# Side-chain replacements in a minibinder against a phage tail assembly protein

## The starting design and its site

The starting design was a 94-residue minibinder, modelled with its second and third helices lying against a phage tail assembly protein from bacteria. All structures and binding outcomes described here were predicted by computation, and none came from an assay.

Target sequence: MEKVILSRPYSFEGKEYTELTLDLEALTGKDMIEAEKETRILLRDNPPLAETSKAYLAVLAAKAAKVPLDLIVGLPVKDFSSVTMTVQNFLFDYPSGLDGSGLN

Starting binder sequence: GPYDEFLEILRRFPAVRRFVRRLFDRIRGFSDEQRAGLVFTIAINALERVAQAAGEGPLADLARRLIRSFSGDARTAPYEEAARFYDRIARVVQ

The two are predicted to dock like this:
Amino acid sequence: MEKVILSRPYSFEGKEYTELTLDLEALTGKDMIEAEKETRILLRDNPPLAETSKAYLAVLAAKAAKVPLDLIVGLPVKDFSSVTMTVQNFLFDYPSGLDGSGLN
Amino acid sequence: GPYDEFLEILRRFPAVRRFVRRLFDRIRGFSDEQRAGLVFTIAINALERVAQAAGEGPLADLARRLIRSFSGDARTAPYEEAARFYDRIARVVQ
């Protein structure tokens, strides 16, 4: 479970969010395949490196948080970046996790 | 210039080098054209990590400025310029 604290309260469809909880470890290969399909539809193109595509990362974030994609896409840029980077970190941080923090 | 500034970030920050190296490893089998076509996207992704880690301050401001510059370059840079940038990054991270 990864928790992303939002920079300010965010209203979506009558609910207020101060954080998002991403159950990234619950994602499956099916989720990734579906995210690639959804990304192709959103972008009308296949990104050659999906894990650097903000659309792909946002779709996975929505699946992991069990929220609509529109909630993720509507976040302020700073929070959207935090959320998509959290997903990207998960995809790249194989098993060490320890050395991926910060800049060192 | 922006290329030199990005290379200095790579030299200074091991976590950023590791991130870029993993992406360069992923595209090692791609054509020269494909790799050059991805260099600015990769640099932008690396800089987004720098900006997030730094939060606020001169490093974050630099990262955001470089992101804006490379977003333009991703659209306009000639192949030879992108290919040279790729090669320079590769020498630092690999």
């Amino acid at each position: 479970m990864e928790k992303v604290i939002l920079s300010r309260p965010y209203s979506f469809e009558g609910k207020e969010y101060t954080e998002l909880t991403l159950d990234l470890e619950a994602l499956t290969g099916k989720d990734m395949i579906e995210a690639e399909k959804e990304t192709r539809i959103l972008l009308r193109d296949n990104p050659p490196l999906a894990e650097t595509s903000k659309a792909y990362l946002a779709v996975l974030a929505a699946k992991a948080a069990k929220v609509p994609l529109d909630l993720i896409v509507g976040l302020p840029v700073k929070d959207f970046s935090s959320v998509t980077m959290t997903v990207q970190n998960f995809l790249f941080d194989y098993p060490s996790g320890l050395d991926g923090s910060g800049l060192n | 210039g922006p290329y030199d500034e990005f290379l200095e970030i790579l030299r200074r920050f091991p976590a950023v080098r590791r991130f870029v190296r993993r992406l360069f490893d992923r595209i090692r089998g791609f054509s020269d054209e494909q790799r050059a076509g991805l260099v600015f996207t990769i640099a932008i992704n690396a800089l987004e990590r720098v900006a997030q880690a730094a939060g606020e301050g001169p490093l974050a401001d630099l990262a955001r400025r470089l992101i804006r510059s490379f977003s333009g370059d991703a659209r306009t840079a000639p192949y030879e310029e992108a290919a040279r940038f790729y090669d320079r990054i590769a020498r630092v991270v690999q």

Binder helix 2 laid F19, R22 and L23 against target F92, while binder I27, L38 and I42 covered the target's P48–L49 loop. Along binder helix 3, N45, E48, R49 and Q52 faced a largely polar helical surface around target M85. Binder F13, A15, V50 and A53 gathered around L103 in the target's C-terminal tail. Each variant was built on the best design available at the time, termed the template.

## The polar face and the target's tail

The first replacement, E48Q, neutralised a helix 3 glutamate that formed a salt bridge with target K54. With it, the binder was predicted to grip the target better, and this variant became the template. The glutamine only grazed target K54 and M85, so the contacts did not explain the gain, although an exposed salt bridge often contributes little once desolvation is paid for.

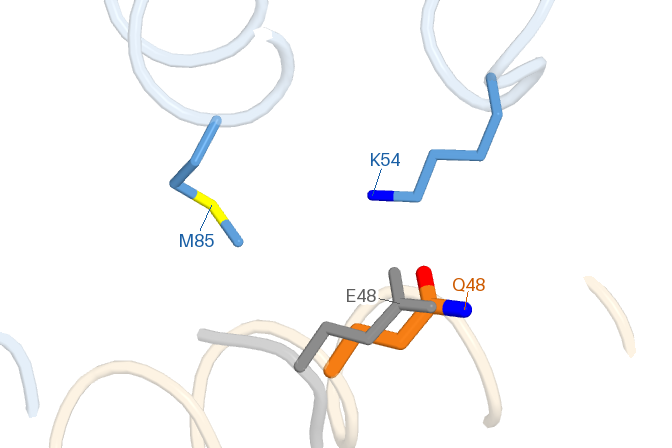
E48Q beside target K54 and M85, with the old side chain in gray, the new one in orange and target residues in blue. Throughout, dashed lines are the polar contacts of just the one model drawn; the text follows the consensus of the predictions, so the two can differ.

R18E/R22K altered two helix 2 arginines: R18 hydrogen-bonded to the backbone of target N104, and R22 lay against target F92 and bonded to its backbone. In silico, the pair looked like a downgrade. K22 preserved the arginine's contacts, but E18 moved to target Y94, and binder A15 lost target L103 and N104, even as binder A53 reached target L98. The charge reversal may have unsettled the tail, though it was not tested alone.

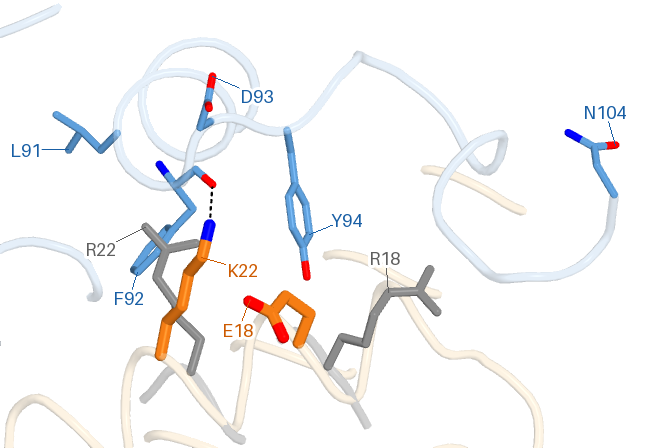
R18E/R22K with target F92, D93, Y94 and N104.

Q52M replaced a helix 3 glutamine that hydrogen-bonded to target S82 and rested on target M85. The variant was predicted to perform on par with the template, which was retained. Methionine exchanged those contacts for one with target S81, suggesting that the hydrogen bond was dispensable.

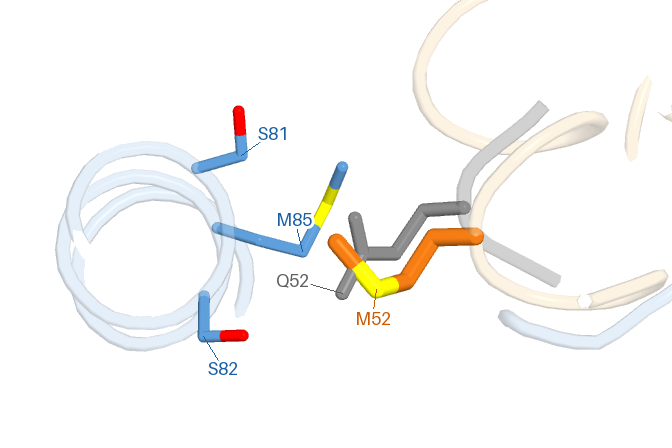
Q52M with target S81, S82 and M85.

A15K lengthened a helix 2 alanine that nestled against target L103 and N104 and shared a main-chain hydrogen bond with the former. This variant was computed to be a weaker binder than the template. Lysine kept those contacts, reached target D99 and G102, and bonded to the backbone of target N104, while binder R18 lost its own bond there. The lysine may have displaced a more useful interaction.

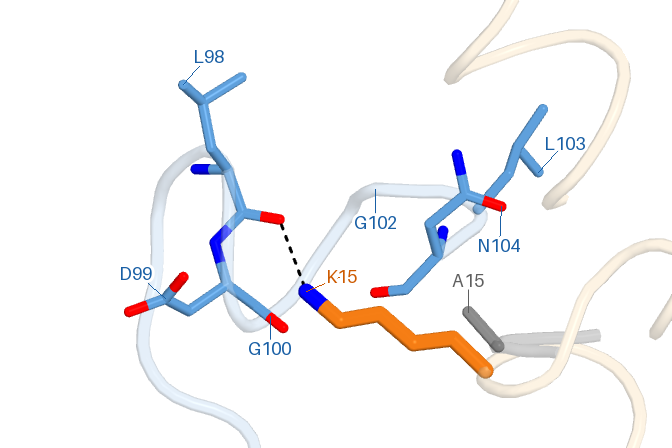
A15K with target D99, G102, L103 and N104.

N45Q added a methylene to a helix 3 asparagine that touched target T52 and hydrogen-bonded to its backbone and to target Q88. The modelled grip on the target became far worse. Glutamine made the same bonds and binder R22 gained target Y94, but binder I27 and I42 both lost target L49. Accommodating the longer amide probably shifted the neighbouring hydrophobic patch.

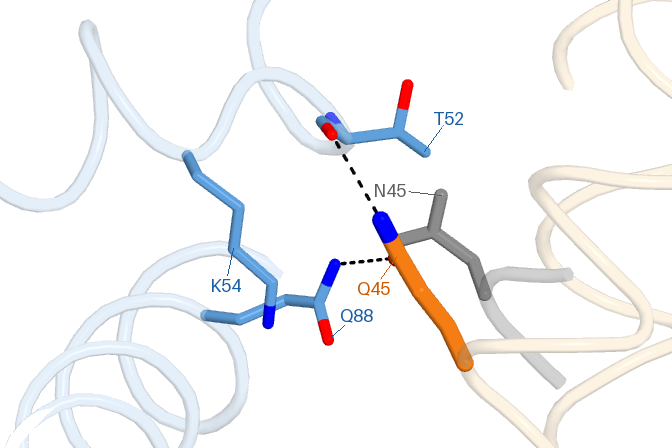
N45Q with target T52, K54 and Q88.

F13L/Q52F changed both the binder loop residue touching target L103 and the glutamine facing target S82 and M85. Checked computationally, it appeared to be a step down. L13 still met target L103, and F52 lay on target S82 and M85 without a hydrogen bond. Either the smaller loop residue or the ring beside a polar serine could have been responsible.

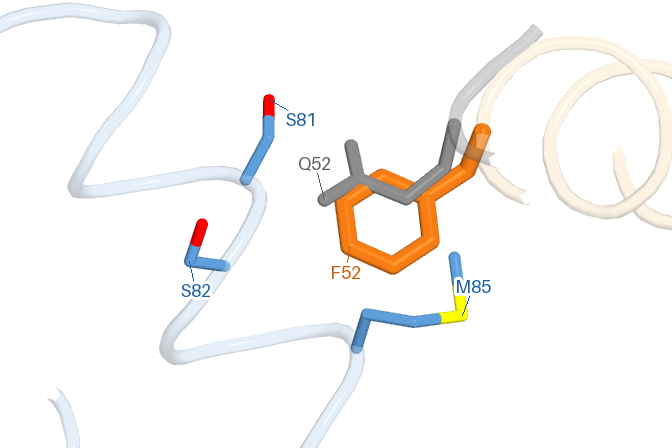
Q52F with target S81, S82 and M85.

## Hydrophobic contacts at target P48, F92 and L103

L38D put a carboxylate in place of the helix 3 leucine that covered target P48. The variant performed far worse than the template in the prediction, and could not be placed reliably on the target. No new contacts could therefore be read, but a charge pressed against a nonpolar loop would be expected to be costly.

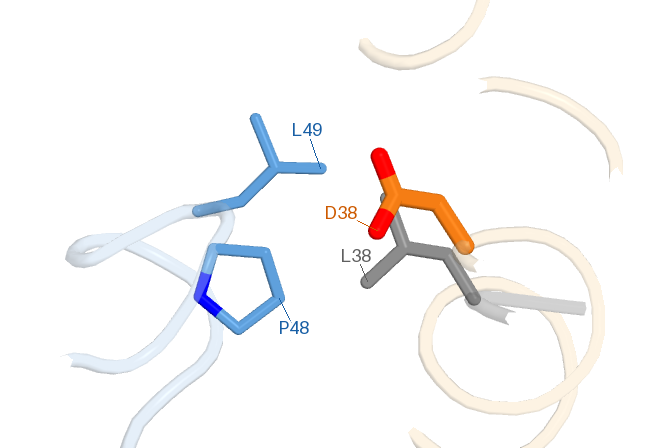
L38D with target P48 and L49.

L23V shortened a helix 2 leucine that contacted target E51, T52 and F92. The variant was predicted to be the stronger binder, and the template now carried L23V/E48Q. Valine touched only target F92. Binder R22 moved its packing from target F92 to Y94 and gained a bond to the backbone of target D93, binder A15 gained a backbone hydrogen bond to target Y94, and binder I42 lost target L49. The smaller side chain may have let helix 2 settle against the start of the tail.

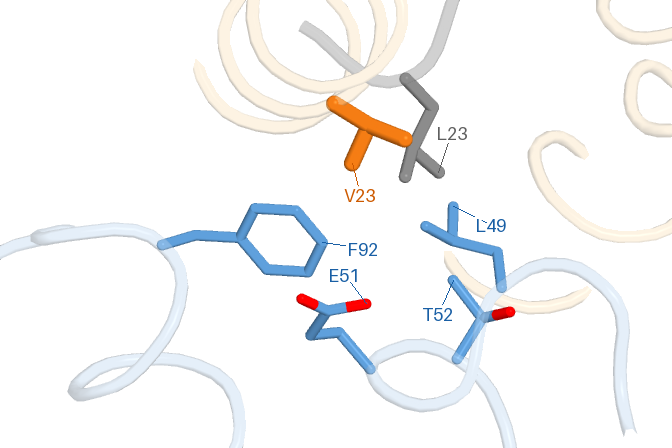
L23V with target L49, E51, T52 and F92.

V16A/L38Q trimmed a helix 2 valine that only brushed target L103 and replaced the leucine now covering target P48 and L49. With these replacements, the binder was expected to hold the target far less well. A16 made no lasting contact and Q38 retained only target P48. Binder R26, V50 and Q52 lost target L49, L103 and K78, respectively, despite gains elsewhere such as a bond from binder Q48 to target K54. As with L38D, polarity at position 38 was a plausible cause, but V16A could have contributed.

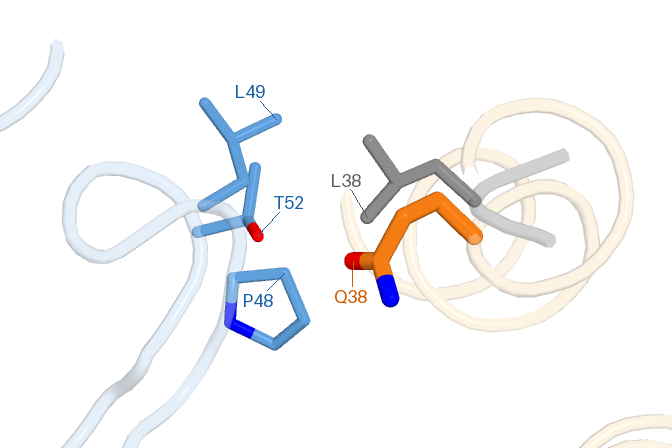
L38Q with target P48, L49 and T52.

A15K was revisited on the new template, where the alanine bonded through its backbone to target Y94 as well as L103. In silico, it again looked like a downgrade. Lysine hydrogen-bonded to the backbone of target S101 and N104, but binder R18 lost its bond to the latter, and binder positions 15, 19 and 22 all lost target Y94. On both templates, the long side chain seemed to make contacts at its neighbours' expense.

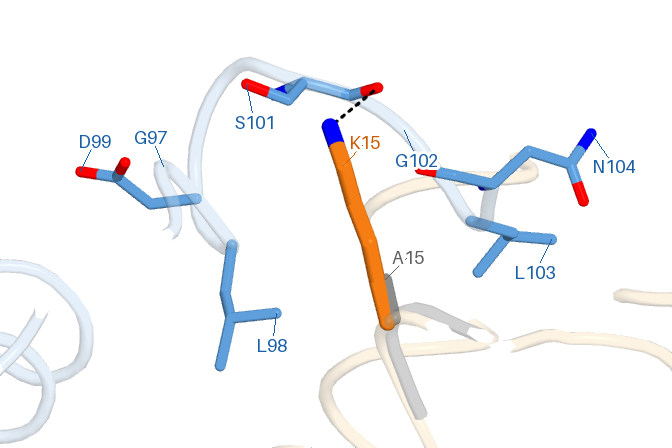
A15K with target S101, G102, L103 and N104.

## The target's F92–Y94 segment

R22K/Q48E replaced the arginine that touched target Y94 and bonded to the backbone of target F92 and D93, and restored glutamate where Q48 skimmed target K54 and M85. The variant was predicted to outperform the template and took its place, leaving R22K/L23V as the differences from the start. K22 lay on target F92 and bonded to the backbone of target D93, while E48 regained its salt bridge with target K54. The earlier advantage of Q48 hinted that lysine supplied the gain, but neither replacement was isolated on this template.

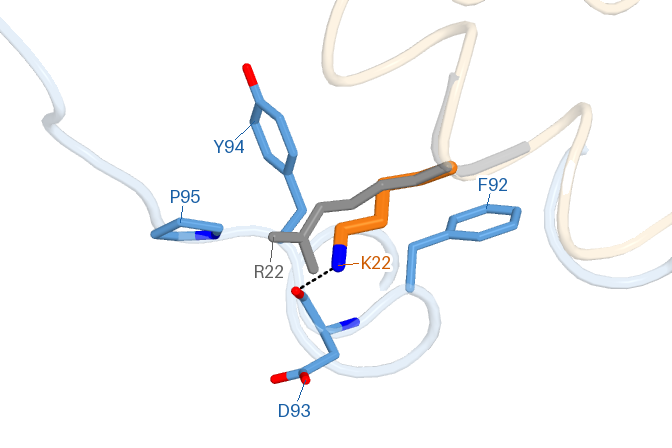
R22K with target F92, D93, Y94 and P95.

F13Y/K22M added a hydroxyl to the ring touching target L103 and removed the amine from the lysine contacting target F92 and D93. This variant was modelled as much the weaker binder. Y13 had no stable contact, M22 lay on target F92 and Y94 without a hydrogen bond, and binder R26 lost target L49. Either site could have mattered, one likely cost being that methionine cannot donate a side-chain hydrogen bond.

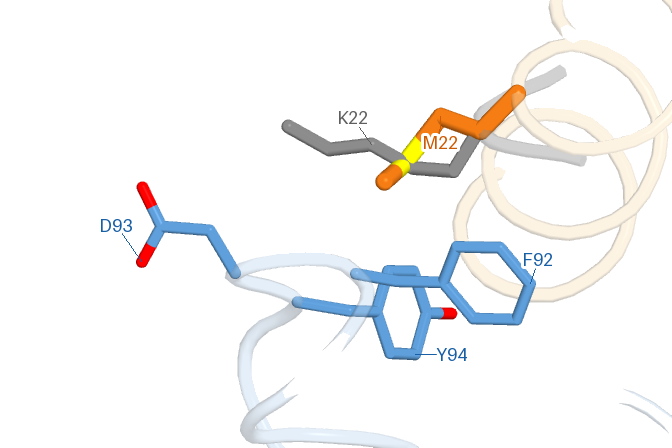
K22M with target F92, D93 and Y94.

K22N exchanged the same lysine, with its bond to the backbone of target D93, for a short neutral amide. The binder was predicted to grip the target far worse. Asparagine scarcely reached target F92 and Y94, and binder R26 and Q52 lost target L49 and K78, respectively. Polarity alone was apparently insufficient, and the position seemed to need length, positive charge or both.

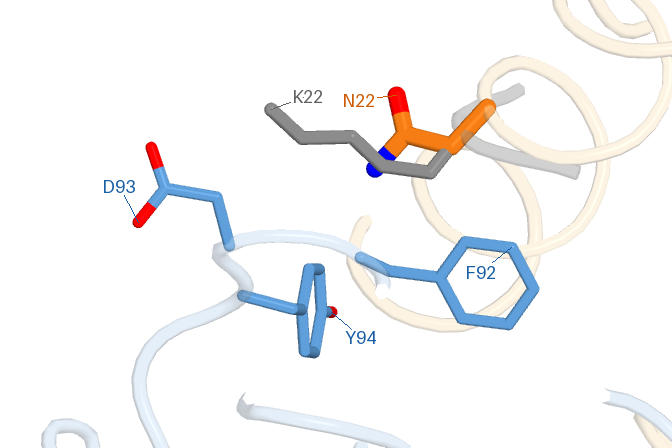
K22N with target F92, D93 and Y94.

## The centre of the interface and its rim

A53F enlarged a helix 3 alanine that sat against target G102 and L103. The computed outcome was essentially a wash, and the template was kept. Phenylalanine touched the same residues, suggesting that this edge had room for a ring but offered it little.

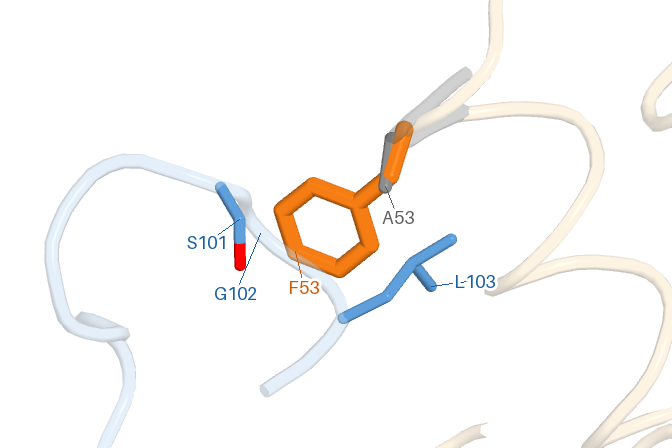
A53F with target S101, G102 and L103.

R49I/Q52R altered two helix 3 residues flanking target M85. R49 also touched target Y94 and hydrogen-bonded to target Q88 and N89, while Q52 bonded to target S82 and the backbone of target K78. Predicted performance fell far below that of the template, and no dependable bound arrangement emerged. Isoleucine cannot reproduce the arginine's hydrogen bonds, a likely cost that could not be separated from the effect of Q52R.

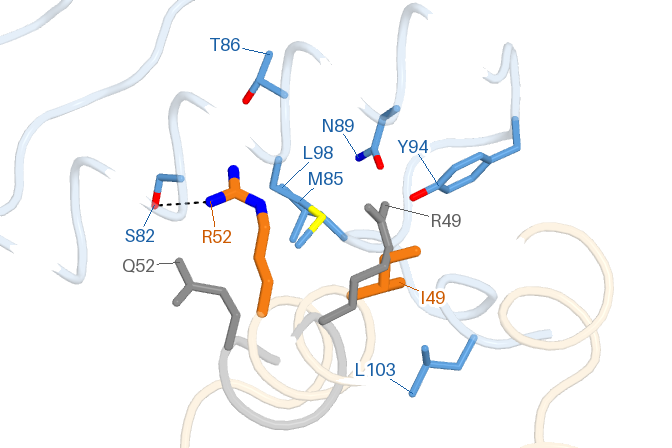
R49I/Q52R with target S82, M85, N89 and Y94.

F19L/V23A reduced two helix 2 side chains resting on target F92, of which F19 also met target Q88 and Y94. The variant was computed to be a far weaker binder, and its position on the target was left uncertain. Together, the replacements probably removed too much nonpolar surface from the centre of the interface.

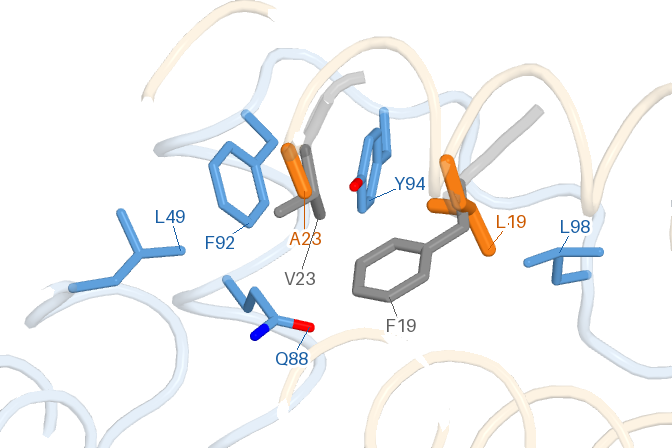
F19L/V23A with target L49, Q88, F92 and Y94.

F13N/A36I replaced the loop phenylalanine on target L103 and a helix 3 alanine that had no persistent target contact. The predicted grip was about the same, so the template stood. N13 touched target L103 and N104 and bonded to the latter's backbone, while I36 remained uninvolved. Binder R12 and L59 picked up tail contacts as binder A15 lost its hold on target L103 and N104, and these shifts may have cancelled.

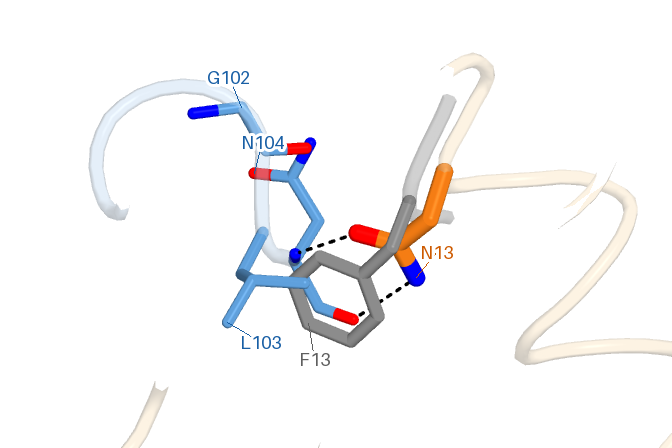
F13N with target G102, L103 and N104.

F13Y was then made alone, at the ring adjoining target L103. In silico, it looked like neither a gain nor a loss, and it was not adopted. Tyrosine kept that contact, and binder K22 gained target Y94. This implicated K22M, alone or in combination, in the large predicted loss with F13Y/K22M.

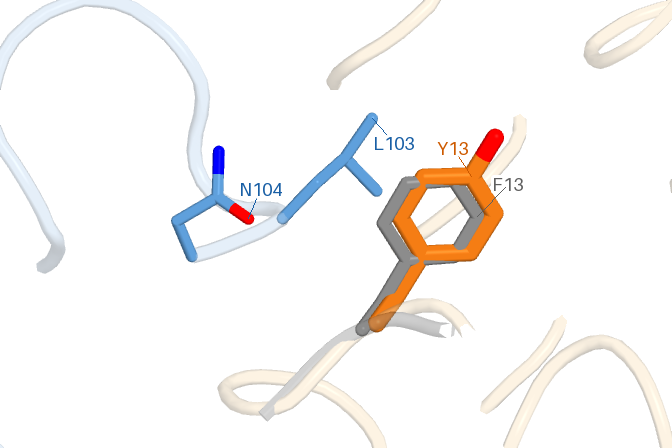
F13Y with target L103 and N104.

K22R/R49Q changed the lysine on target F92 and D93 and the arginine spanning target M85, Q88, N89 and Y94. The variant was predicted to perform far worse than the template. R22 kept the lysine's contacts and added target Y94, but Q49 retained only target M85 and N89, and binder A15 lost target L103 and N104. Since earlier templates had accommodated R22, R49Q was the likelier cause, although it was not isolated.

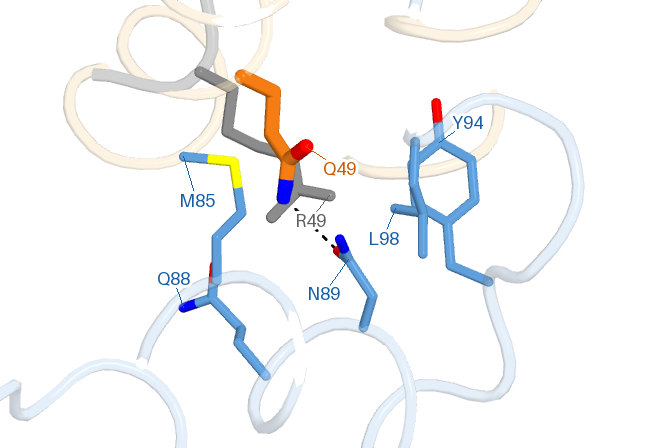
R49Q with target M85, Q88, N89 and Y94.

## The interface as a whole

The best design was R22K/L23V, which had a confidently modelled interface and was predicted to bind far better than the starting design.

Final binder sequence: GPYDEFLEILRRFPAVRRFVRKVFDRIRGFSDEQRAGLVFTIAINALERVAQAAGEGPLADLARRLIRSFSGDARTAPYEEAARFYDRIARVVQ

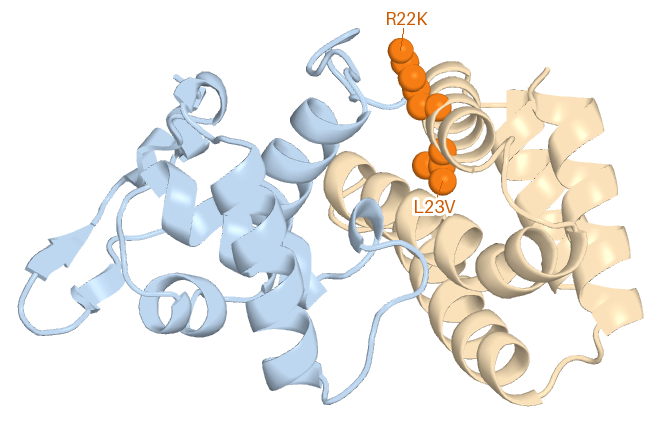
The final complex, with the target in pale blue, the binder in pale orange and the side chains of R22K/L23V as orange spheres.

The predictions favored a binder that covered the target's nonpolar patches with closely fitted side chains. At target F92, this meant binder F19 with valine rather than leucine at position 23, though shrinking both positions further was strongly disfavored. At target P48 and L49, it meant leucine at binder position 38, where both variants bearing a polar residue fared far worse.

Among the polar contacts, reach appeared to matter as much as chemistry. The models favored a long cationic residue at binder position 22, lysine in the best design, directed at the backbone of target D93. They also favored asparagine over glutamine at binder position 45 and, on the evidence of paired replacements, arginine at position 49 to engage target Q88 and N89. The salt bridge from binder position 48 showed no consistent advantage.

Along the target's tail, the predictions favored keeping binder A15 small and, less certainly, R18 positive. Binder positions 13, 52 and 53 tolerated some replacements without benefit. The changes to avoid in the binder were lysine at 15, a neutral residue at 22, polarity at 38, a longer amide at 45 and, probably, any loss of the arginine at 49.